The target was a DUF6883 domain-containing protein from Phenylobacterium sp., possibly a single domain of it. The site combined a stretch of strands with neighboring helices and loops, and the binder was a 114-residue nanobody.

Target sequence: MRLPKGELAIVDDRKVIDYLLSSTHPIGRHKAQVFKSALGLTAEGAFFFKDELRRAAIEGEAEITGQDAYGVRFRIDFQLTLNSKTAVIRSAWLSPATDQPPVFLTAFVV

Starting nanobody: DVQLQESGGGLVQAGGSLRLSCAASGSDLIDYFVGWWRQAPGKEREFVARIYAGRHIYLADSVKGRFTISIDSAENTLALQMNRLKPEDTAVYYCFAIDEDSYWGQGTQVTVSS

Folding the sequences together gives this model.
Amino acid sequence: MRLPKGELAIVDDRKVIDYLLSSTHPIGRHKAQVFKSALGLTAEGAFFFKDELRRAAIEGEAEITGQDAYGVRFRIDFQLTLNSKTAVIRSAWLSPATDQPPVFLTAFVV
Amino acid sequence: DVQLQESGGGLVQAGGSLRLSCAASGSDLIDYFVGWWRQAPGKEREFVARIYAGRHIYLADSVKGRFTISIDSAENTLALQMNRLKPEDTAVYYCFAIDEDSYWGQGTQVTVSS
């Protein structure tokens, strides 16, 4: 299925730059190491990565991974090619129960 | 692993105020989609308020203008300031935090007497 209101999805710069692509974040640095080794993707590629995440939110095949009082969690897997390398990215999104736009939660290389 | 502990509940007269707090360990709340939901006896869970990435706030219509949500980054706590409380606000209040998994606390009872 498509992510509900995926064209309005929020991908906050903090989640991408200061968490997923941060070499110093206490938790995110482990994901950042994998993005770098698999794709050469670092904080310098943050705008590219945000654009790809927004494209996935609009065009990707969304699968429900959980549902509770605060919303529905979705998974979208998509291919990403950068620096002549290709990887599958698993992204997680939340569609809030309040009919608000979905938000980007996290991503990692599969 | 994230552990969440709610506090600040109690008995208050209608029109009064309470401040709920949710202390987190194991992660920084500002990195999460975090918020509050509540459940009254015999009712379904009801969304109350949330804050995403420390800056994207949304409040349920039923509490808008009366409740305020915030994160104290230094103390790593999520707060819910509840003003002009009504008997219909009586419920167990739960904080939650979401990334690729969801986490919630044990709840704190809020009782508003008329």
């Amino acid at each position: 299925m498509r992510l509900p209101k995926g064209e309005l999805a929020i991908v906050d710069d903090r989640k991408v730059i200061d968490y997923l692509l941060s070499s110093t974040h206490p938790i995110g640095r482990h994901k950042a190491q994998v993005f770098k080794s698999a794709l050469g993707l670092t904080a310098e590629g943050a705008f590219f990565f945000k654009d790809e995440l927004r494209r996935a939110a609009i065009e990707g095949e969304a699968e429900i991974t959980g549902q509770d009082a605060y919303g529905v969690r979705f998974r979208i897997d998509f291919q990403l090619t950068l620096n002549s390398k290709t990887a599958v990215i698993r992204s997680a999104w939340l569609s809030p129960a309040t009919d608000q736009p979905p938000v980007f939660l996290t991503a990692f290389v599969v | 692993d994230v552990q969440l502990q709610e506090s600040g509940g109690g008995l208050v007269q209608a029109g009064g105020s309470l401040r709920l707090s949710c202390a987190a360990s194991g992660s920084d709340l500002i990195d999460y989609f975090v918020g509050w939901w509540r459940q009254a006896p015999g009712k379904e869970r009801e969304f109350v308020a949330r804050i995403y990435a420390g800056r994207h706030i949304y409040l349920a219509d039923s509490v808008k203008g009366r409740f305020t949500i915030s994160i104290d980054s230094a103390e790593n706590t999520l707060a819910l300031q509840m003003n002009r409380l009504k008997p219909e606000d009586t419920a167990v209040y739960y904080c939650f935090a979401i990334d690729e998994d969801s986490y919630w606390g044990q709840g704190t009872q809020v009782t508003v007497s008329s």

Every structure and binding outcome here came from prediction, and none was measured. Numbering runs sequentially along each chain, without an antibody scheme.

At the start, the nanobody's CDR1 lay by target Lys15, His25 and a hydrophobic patch around Leu94 and Val103. CDR2 gathered around target Asp12, while CDR3 and framework Trp37 met target Tyr70. Each variant was built on the running best and compared with it.

Consider F33Y+S102P, which was predicted to improve binding greatly. In CDR1, Tyr33 kept the phenylalanine's contacts with target Leu94 and Val103, though not Pro96. In CDR3, Pro102 gave up the serine's hydrogen bond to target Tyr70 but rested against both Tyr70 and Arg73. Binder Asp99 also gained a salt bridge to target Lys15. Proline may have stiffened the loop helpfully, but neither mutation can be credited alone. Both were carried forward.

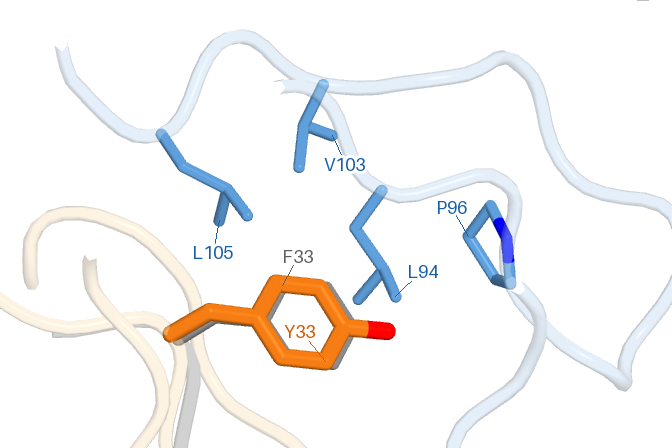
F33Y, with the old side chain in gray, the new one in orange, and target Leu94, Pro96, Val103 and Leu105 in blue. Here and below, any dashes link polar atoms that lie close in one sampled model; only those that persist from model to model count as bonds in the text.

The modelled interface after D31K was much less stable. In CDR1, Asp31 had formed a salt bridge with target Arg14 and a hydrogen bond with His25. Lysine lost both, although the backbone still bonded to target Lys15, and binder Asp99 lost its bridge to that lysine. A positive charge probably fitted poorly beside two basic residues.

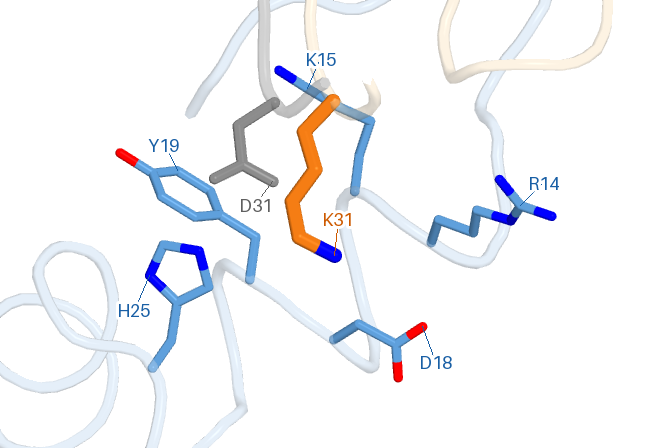
D31K among target Arg14, Lys15, Asp18, Tyr19 and His25.

It seemed that R55Y was strongly unfavorable to predicted binding. This CDR2 arginine's salt bridge with target Asp12 became a hydrogen bond, with the ring leaning on Asp12 and Arg14. Binder Asp99 also lost hold of target Lys15 and Thr106, so the bulky ring may have shifted how the nanobody sat.

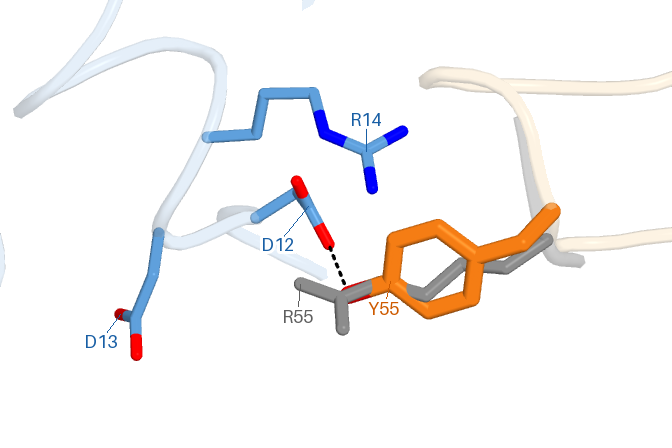
R55Y beside target Asp12, Asp13 and Arg14.

Following H56Y, the target was expected to be bound worse than by the running best. His56 in CDR2 had hydrogen-bonded to target Asp12, whereas tyrosine only lay against Ile10. That nonpolar contact apparently did not make up for depriving the carboxylate of a partner.

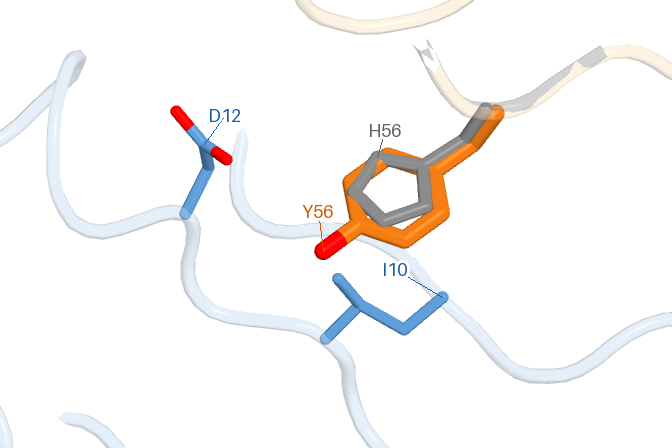
H56Y with target Ile10 and Asp12.

With Y52H, computed binding was essentially unaffected. Tyr52 in CDR2 had touched target Ile10, Asp12, Lys15, Val103 and Phe104, and hydrogen-bonded to the Phe104 backbone. Histidine kept only Val103. The contacts did not explain why so much could be lost so cheaply, and tyrosine stayed.

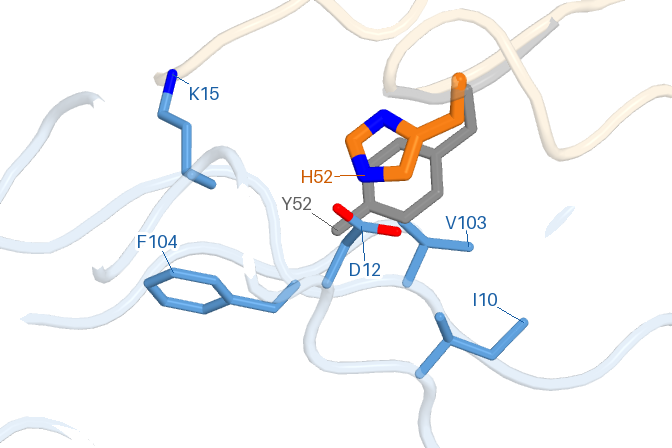
Y52H with target Ile10, Asp12, Lys15, Val103 and Phe104.

Consider Y58T, which worsened predicted binding. The CDR2 tyrosine had lain across target loop residues Thr98 and Gln100. Threonine still touched Thr98 and made a hydrogen bond to Gln100, but the broad ring likely covered this loop better.

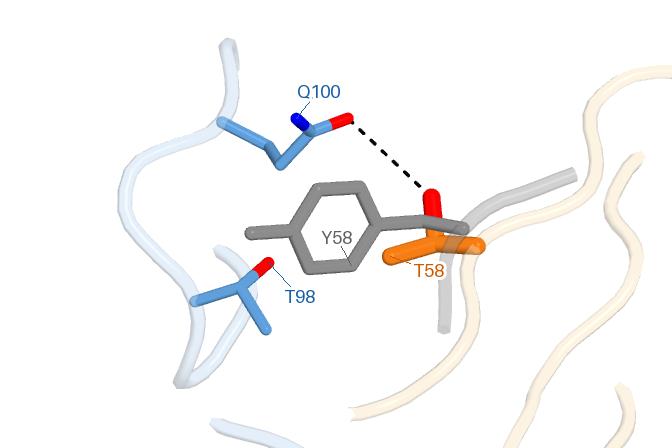
Y58T next to target Thr98 and Gln100.

The interface after I98V was predicted to be much more stable. Ile98 in CDR3 had contacted target Tyr70, Arg73 and Leu105, while valine, one carbon smaller, touched only Leu105. Binder Trp37 gained contact with target Tyr70 and a hydrogen bond to the Ala69 backbone, and binder Glu100 gained a salt bridge with target Lys31. The trimming may have let these neighbors settle, at least in this background. I98V joined the running best.

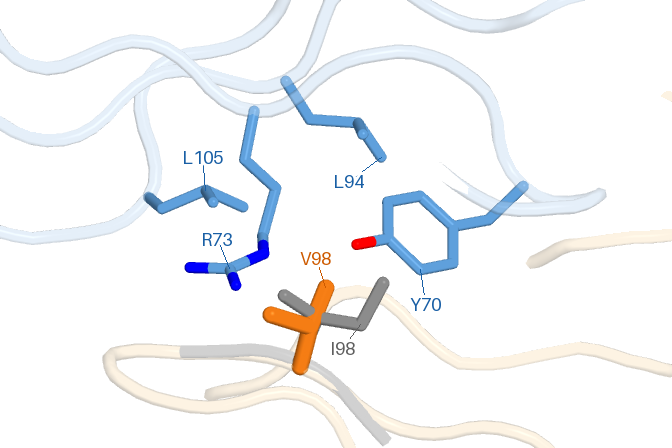
I98V among target Tyr70, Arg73, Leu94 and Leu105.

F96V appeared unfavorable to binding in the model. Phe96 in CDR3 had pressed against target Tyr70, which valine hardly reached. Binder Val98 moved its contacts from target Leu105 to Tyr70 and Arg73, but that evidently did not replace the meeting of two aromatic rings.

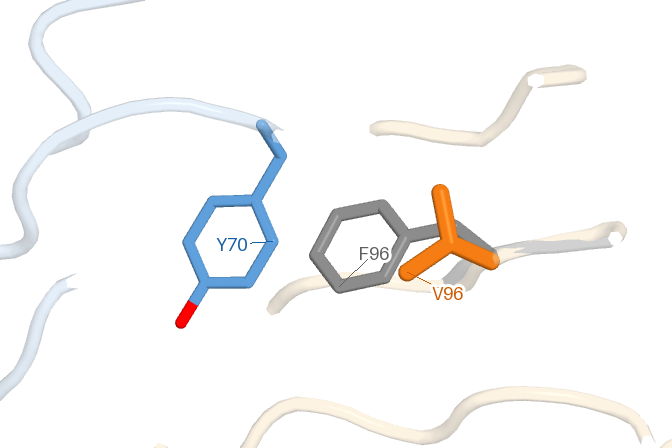
F96V facing target Tyr70.

Following S27E, the target was predicted to be bound about as well as before. The CDR1 serine had only grazed target Ile27, and glutamate made fuller contact. The new charge found no partner of its own, which may be why little changed. Serine was retained.

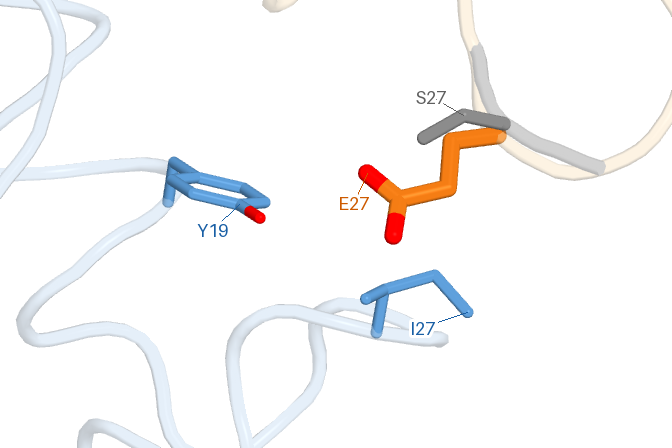
S27E near target Tyr19 and Ile27.

With D28T, computed binding was enhanced. Asp28 in CDR1 had scarcely met target His25, whereas threonine sat against it, plausibly helped by its methyl group. Binder Ile30 picked up a backbone hydrogen bond and Asp31 a salt bridge, both to target Arg14, and binder Asp99 reached target Tyr19. Similar Arg14 contacts had appeared with S27E to no benefit, so the fit at His25 was the likelier cause. D28T was carried forward.

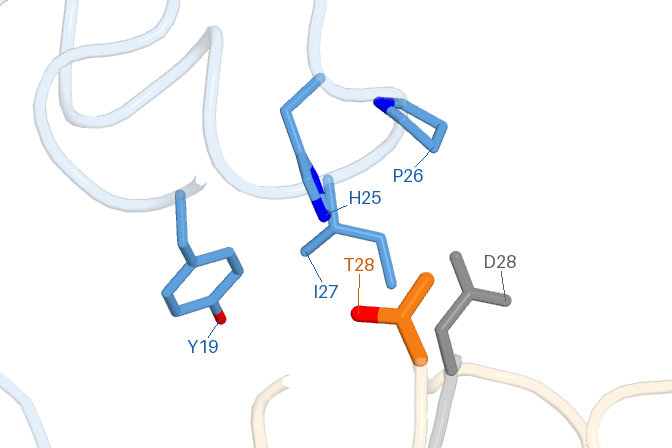
D28T with target Tyr19, His25, Pro26 and Ile27.

Consider Y33G, which sharply worsened predicted binding. Tyr33 had covered target Leu94 and Val103, and without it the nanobody could not be placed reliably. Glycine presumably left that hydrophobic patch bare, and may have loosened CDR1 too.

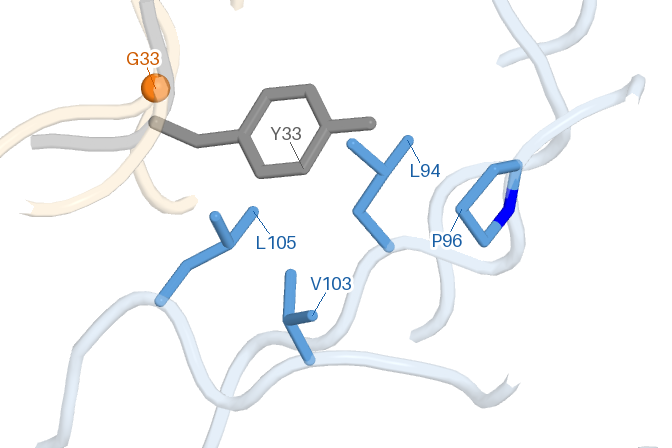
Y33G with target Leu94, Pro96, Val103 and Leu105.

The modelled interface after R55H was about as stable as before. Histidine replaced the salt bridge to target Asp12 with a hydrogen bond and close contact. The bridge therefore looked dispensable, suggesting that tyrosine's trouble here had been its size or shape. Arginine stayed.

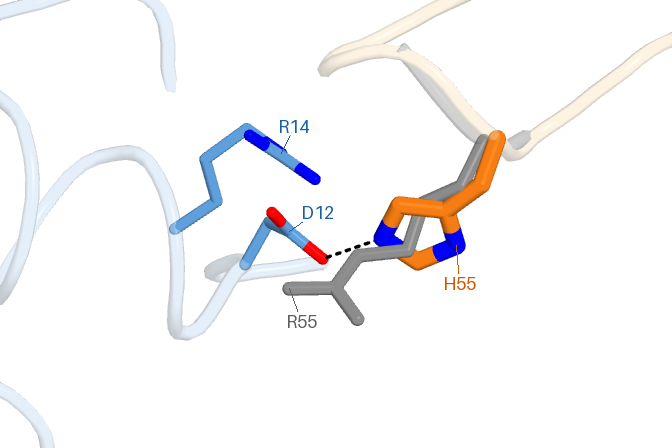
R55H beside target Asp12 and Arg14.

I30V seemed inconsequential for predicted binding. Ile30 in CDR1 had leaned on target Arg14 and bonded to it through the backbone. Valine made no lasting contact, and binder Ala53 lost its own backbone bond to that arginine, so these interactions probably contributed little. The mutation was not kept.

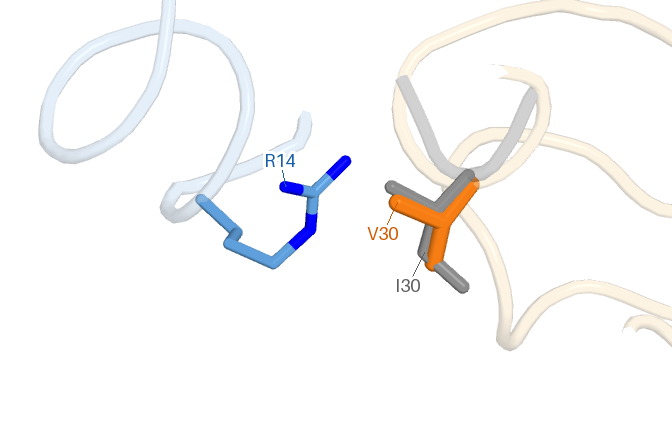
I30V near target Arg14.

Following G26A, the target was expected to be bound as well as by the running best. Both glycine and alanine merely brushed target Ile27, so this CDR1 position was probably too peripheral for a methyl group to matter. Glycine remained.

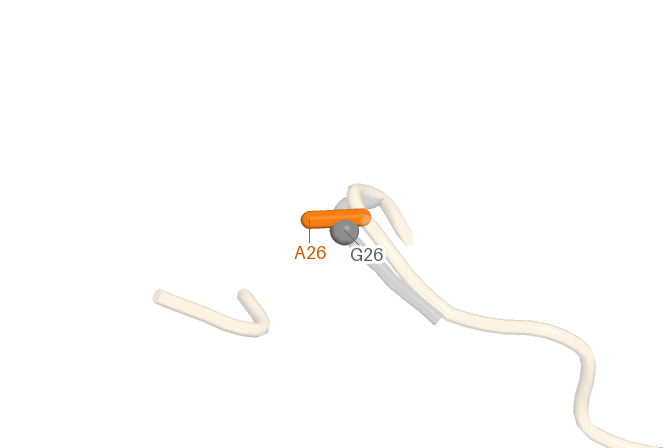
G26A, with no target residue close enough to be drawn.

With Y33L+D99Y, computed binding was greatly diminished. Leu33 kept target Leu94 but lost Val103. In CDR3, Tyr99 hydrogen-bonded to target Tyr19 and Thr106 but gave up the aspartate's salt bridges to target Lys15 and Lys31. CDR1 contacts with target His25 and Arg14 also fell away. Lost charge pairing and poorer hydrophobic cover were both plausible causes, and could not be separated.

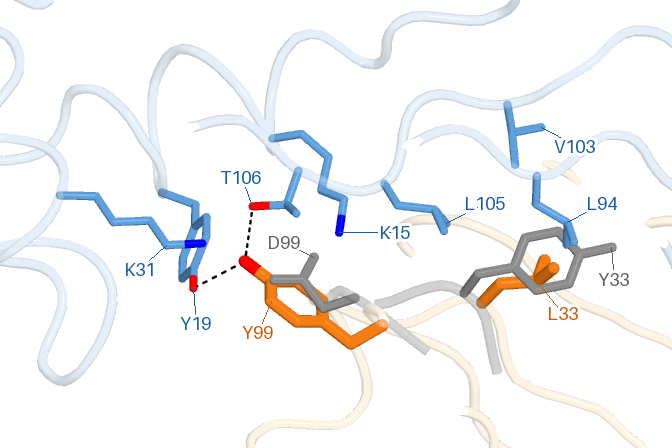
Y33L+D99Y with target Lys15, Tyr19, Lys31, Leu94, Val103, Leu105 and Thr106.

Consider I30R+V98I, which left predicted binding about the same. Arg30 kept the isoleucine's contacts with target Arg14, though it brought like charges together. Ile98 touched target Arg73 as well as Leu105. Given the earlier gain from valine, a loss might have been expected. Either the mutations offset each other or valine's advantage depended on its surroundings, and the contacts did not settle which. Neither was kept.

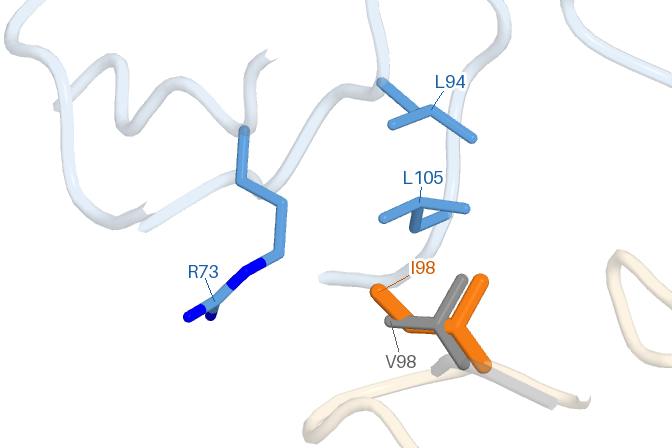
V98I with target Arg73, Leu94 and Leu105.

The interface after Y52R+R55N was predicted to be far less stable, with no dependable bound arrangement. The pair removed both the ring near target Val103 and the arginine paired with Asp12. Each position had accepted histidine separately, so the cause may have been a new positive charge near target Lys15, an asparagine too short for Asp12, or the combination.

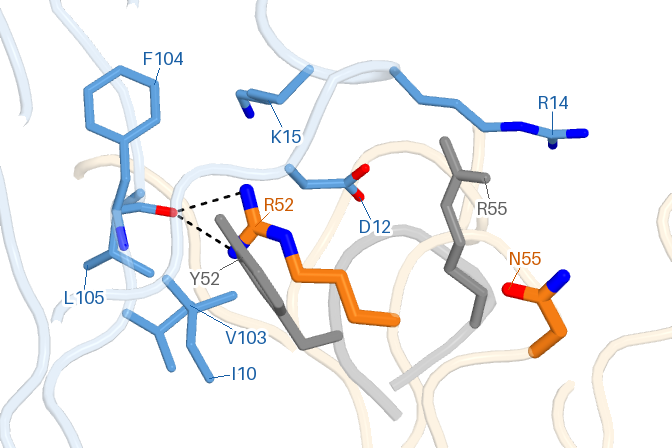
Y52R+R55N with target Ile10, Asp12, Arg14, Lys15, Val103, Phe104 and Leu105.

Y33E+Y52G proved highly unfavorable to modelled binding, again leaving the nanobody's position uncertain. Both tyrosines had touched target Val103. Offering that hydrophobic region a carboxylate and a gap was probably a poor exchange, though the blame could not be divided.

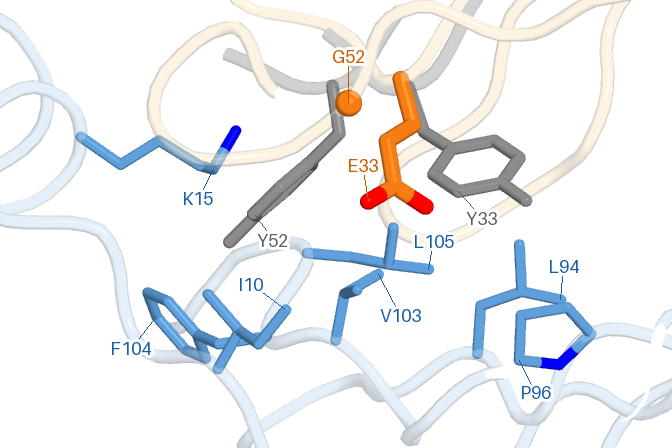
Y33E+Y52G laid onto the earlier design's pose, with target Ile10, Lys15, Leu94, Val103 and Phe104 among the residues drawn.

Following A53V, the target was predicted to be bound about as well as before. In CDR2, valine preserved the alanine's contacts with target Asp12 and Lys15 and its backbone bond to Arg14, and added contact with that arginine. Binder Ile30 and Asp31 lost their polar links to it, so gains and losses may have cancelled. Alanine stayed.

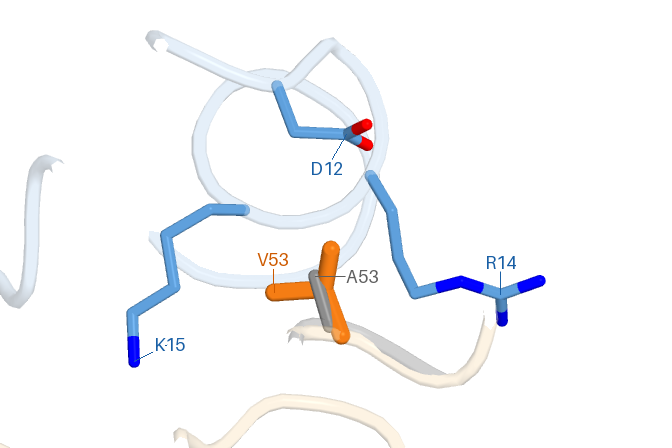
A53V with target Asp12, Arg14 and Lys15.

The best design overall carried D28T+F33Y+I98V+S102P. It was predicted to bind far better than the starting nanobody, with a confidently modelled interface.

Final nanobody: DVQLQESGGGLVQAGGSLRLSCAASGSTLIDYYVGWWRQAPGKEREFVARIYAGRHIYLADSVKGRFTISIDSAENTLALQMNRLKPEDTAVYYCFAVDEDPYWGQGTQVTVSS

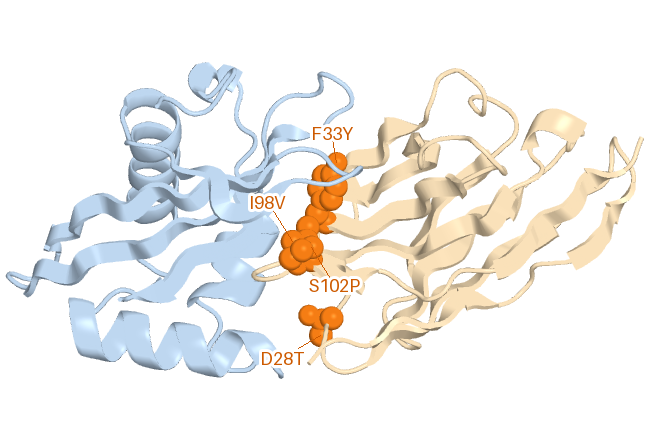
The final complex, with the target in pale blue, the binder in pale orange, and side chains that differ from the start as orange spheres.

Taken together, the predictions favored aromatic cover from the binder: Tyr33 over target Leu94 and Val103, Phe96 against target Tyr70, and Tyr58 across target Thr98 and Gln100. Binder position 52 accepted either tyrosine or histidine. Small side chains suited two spots, threonine at binder 28 against target His25 and, less certainly, valine at binder 98 by target Leu105. Pro102 belonged to a favored pair but was never tested alone.

Around the target's basic Arg14, Lys15 and Lys31, the predictions favored aspartate at binder 31 and probably at 99. Target Asp12 was best served by hydrogen-bond donors that fitted, with arginine or histidine at binder 55 and histidine at 56. Binder positions 26, 27, 30 and 53 tolerated the changes tried. The things to avoid, by these predictions, were lysine at binder 31, tyrosine at 55 or 56, and swapping the rings at 33, 58 or 96 for small side chains.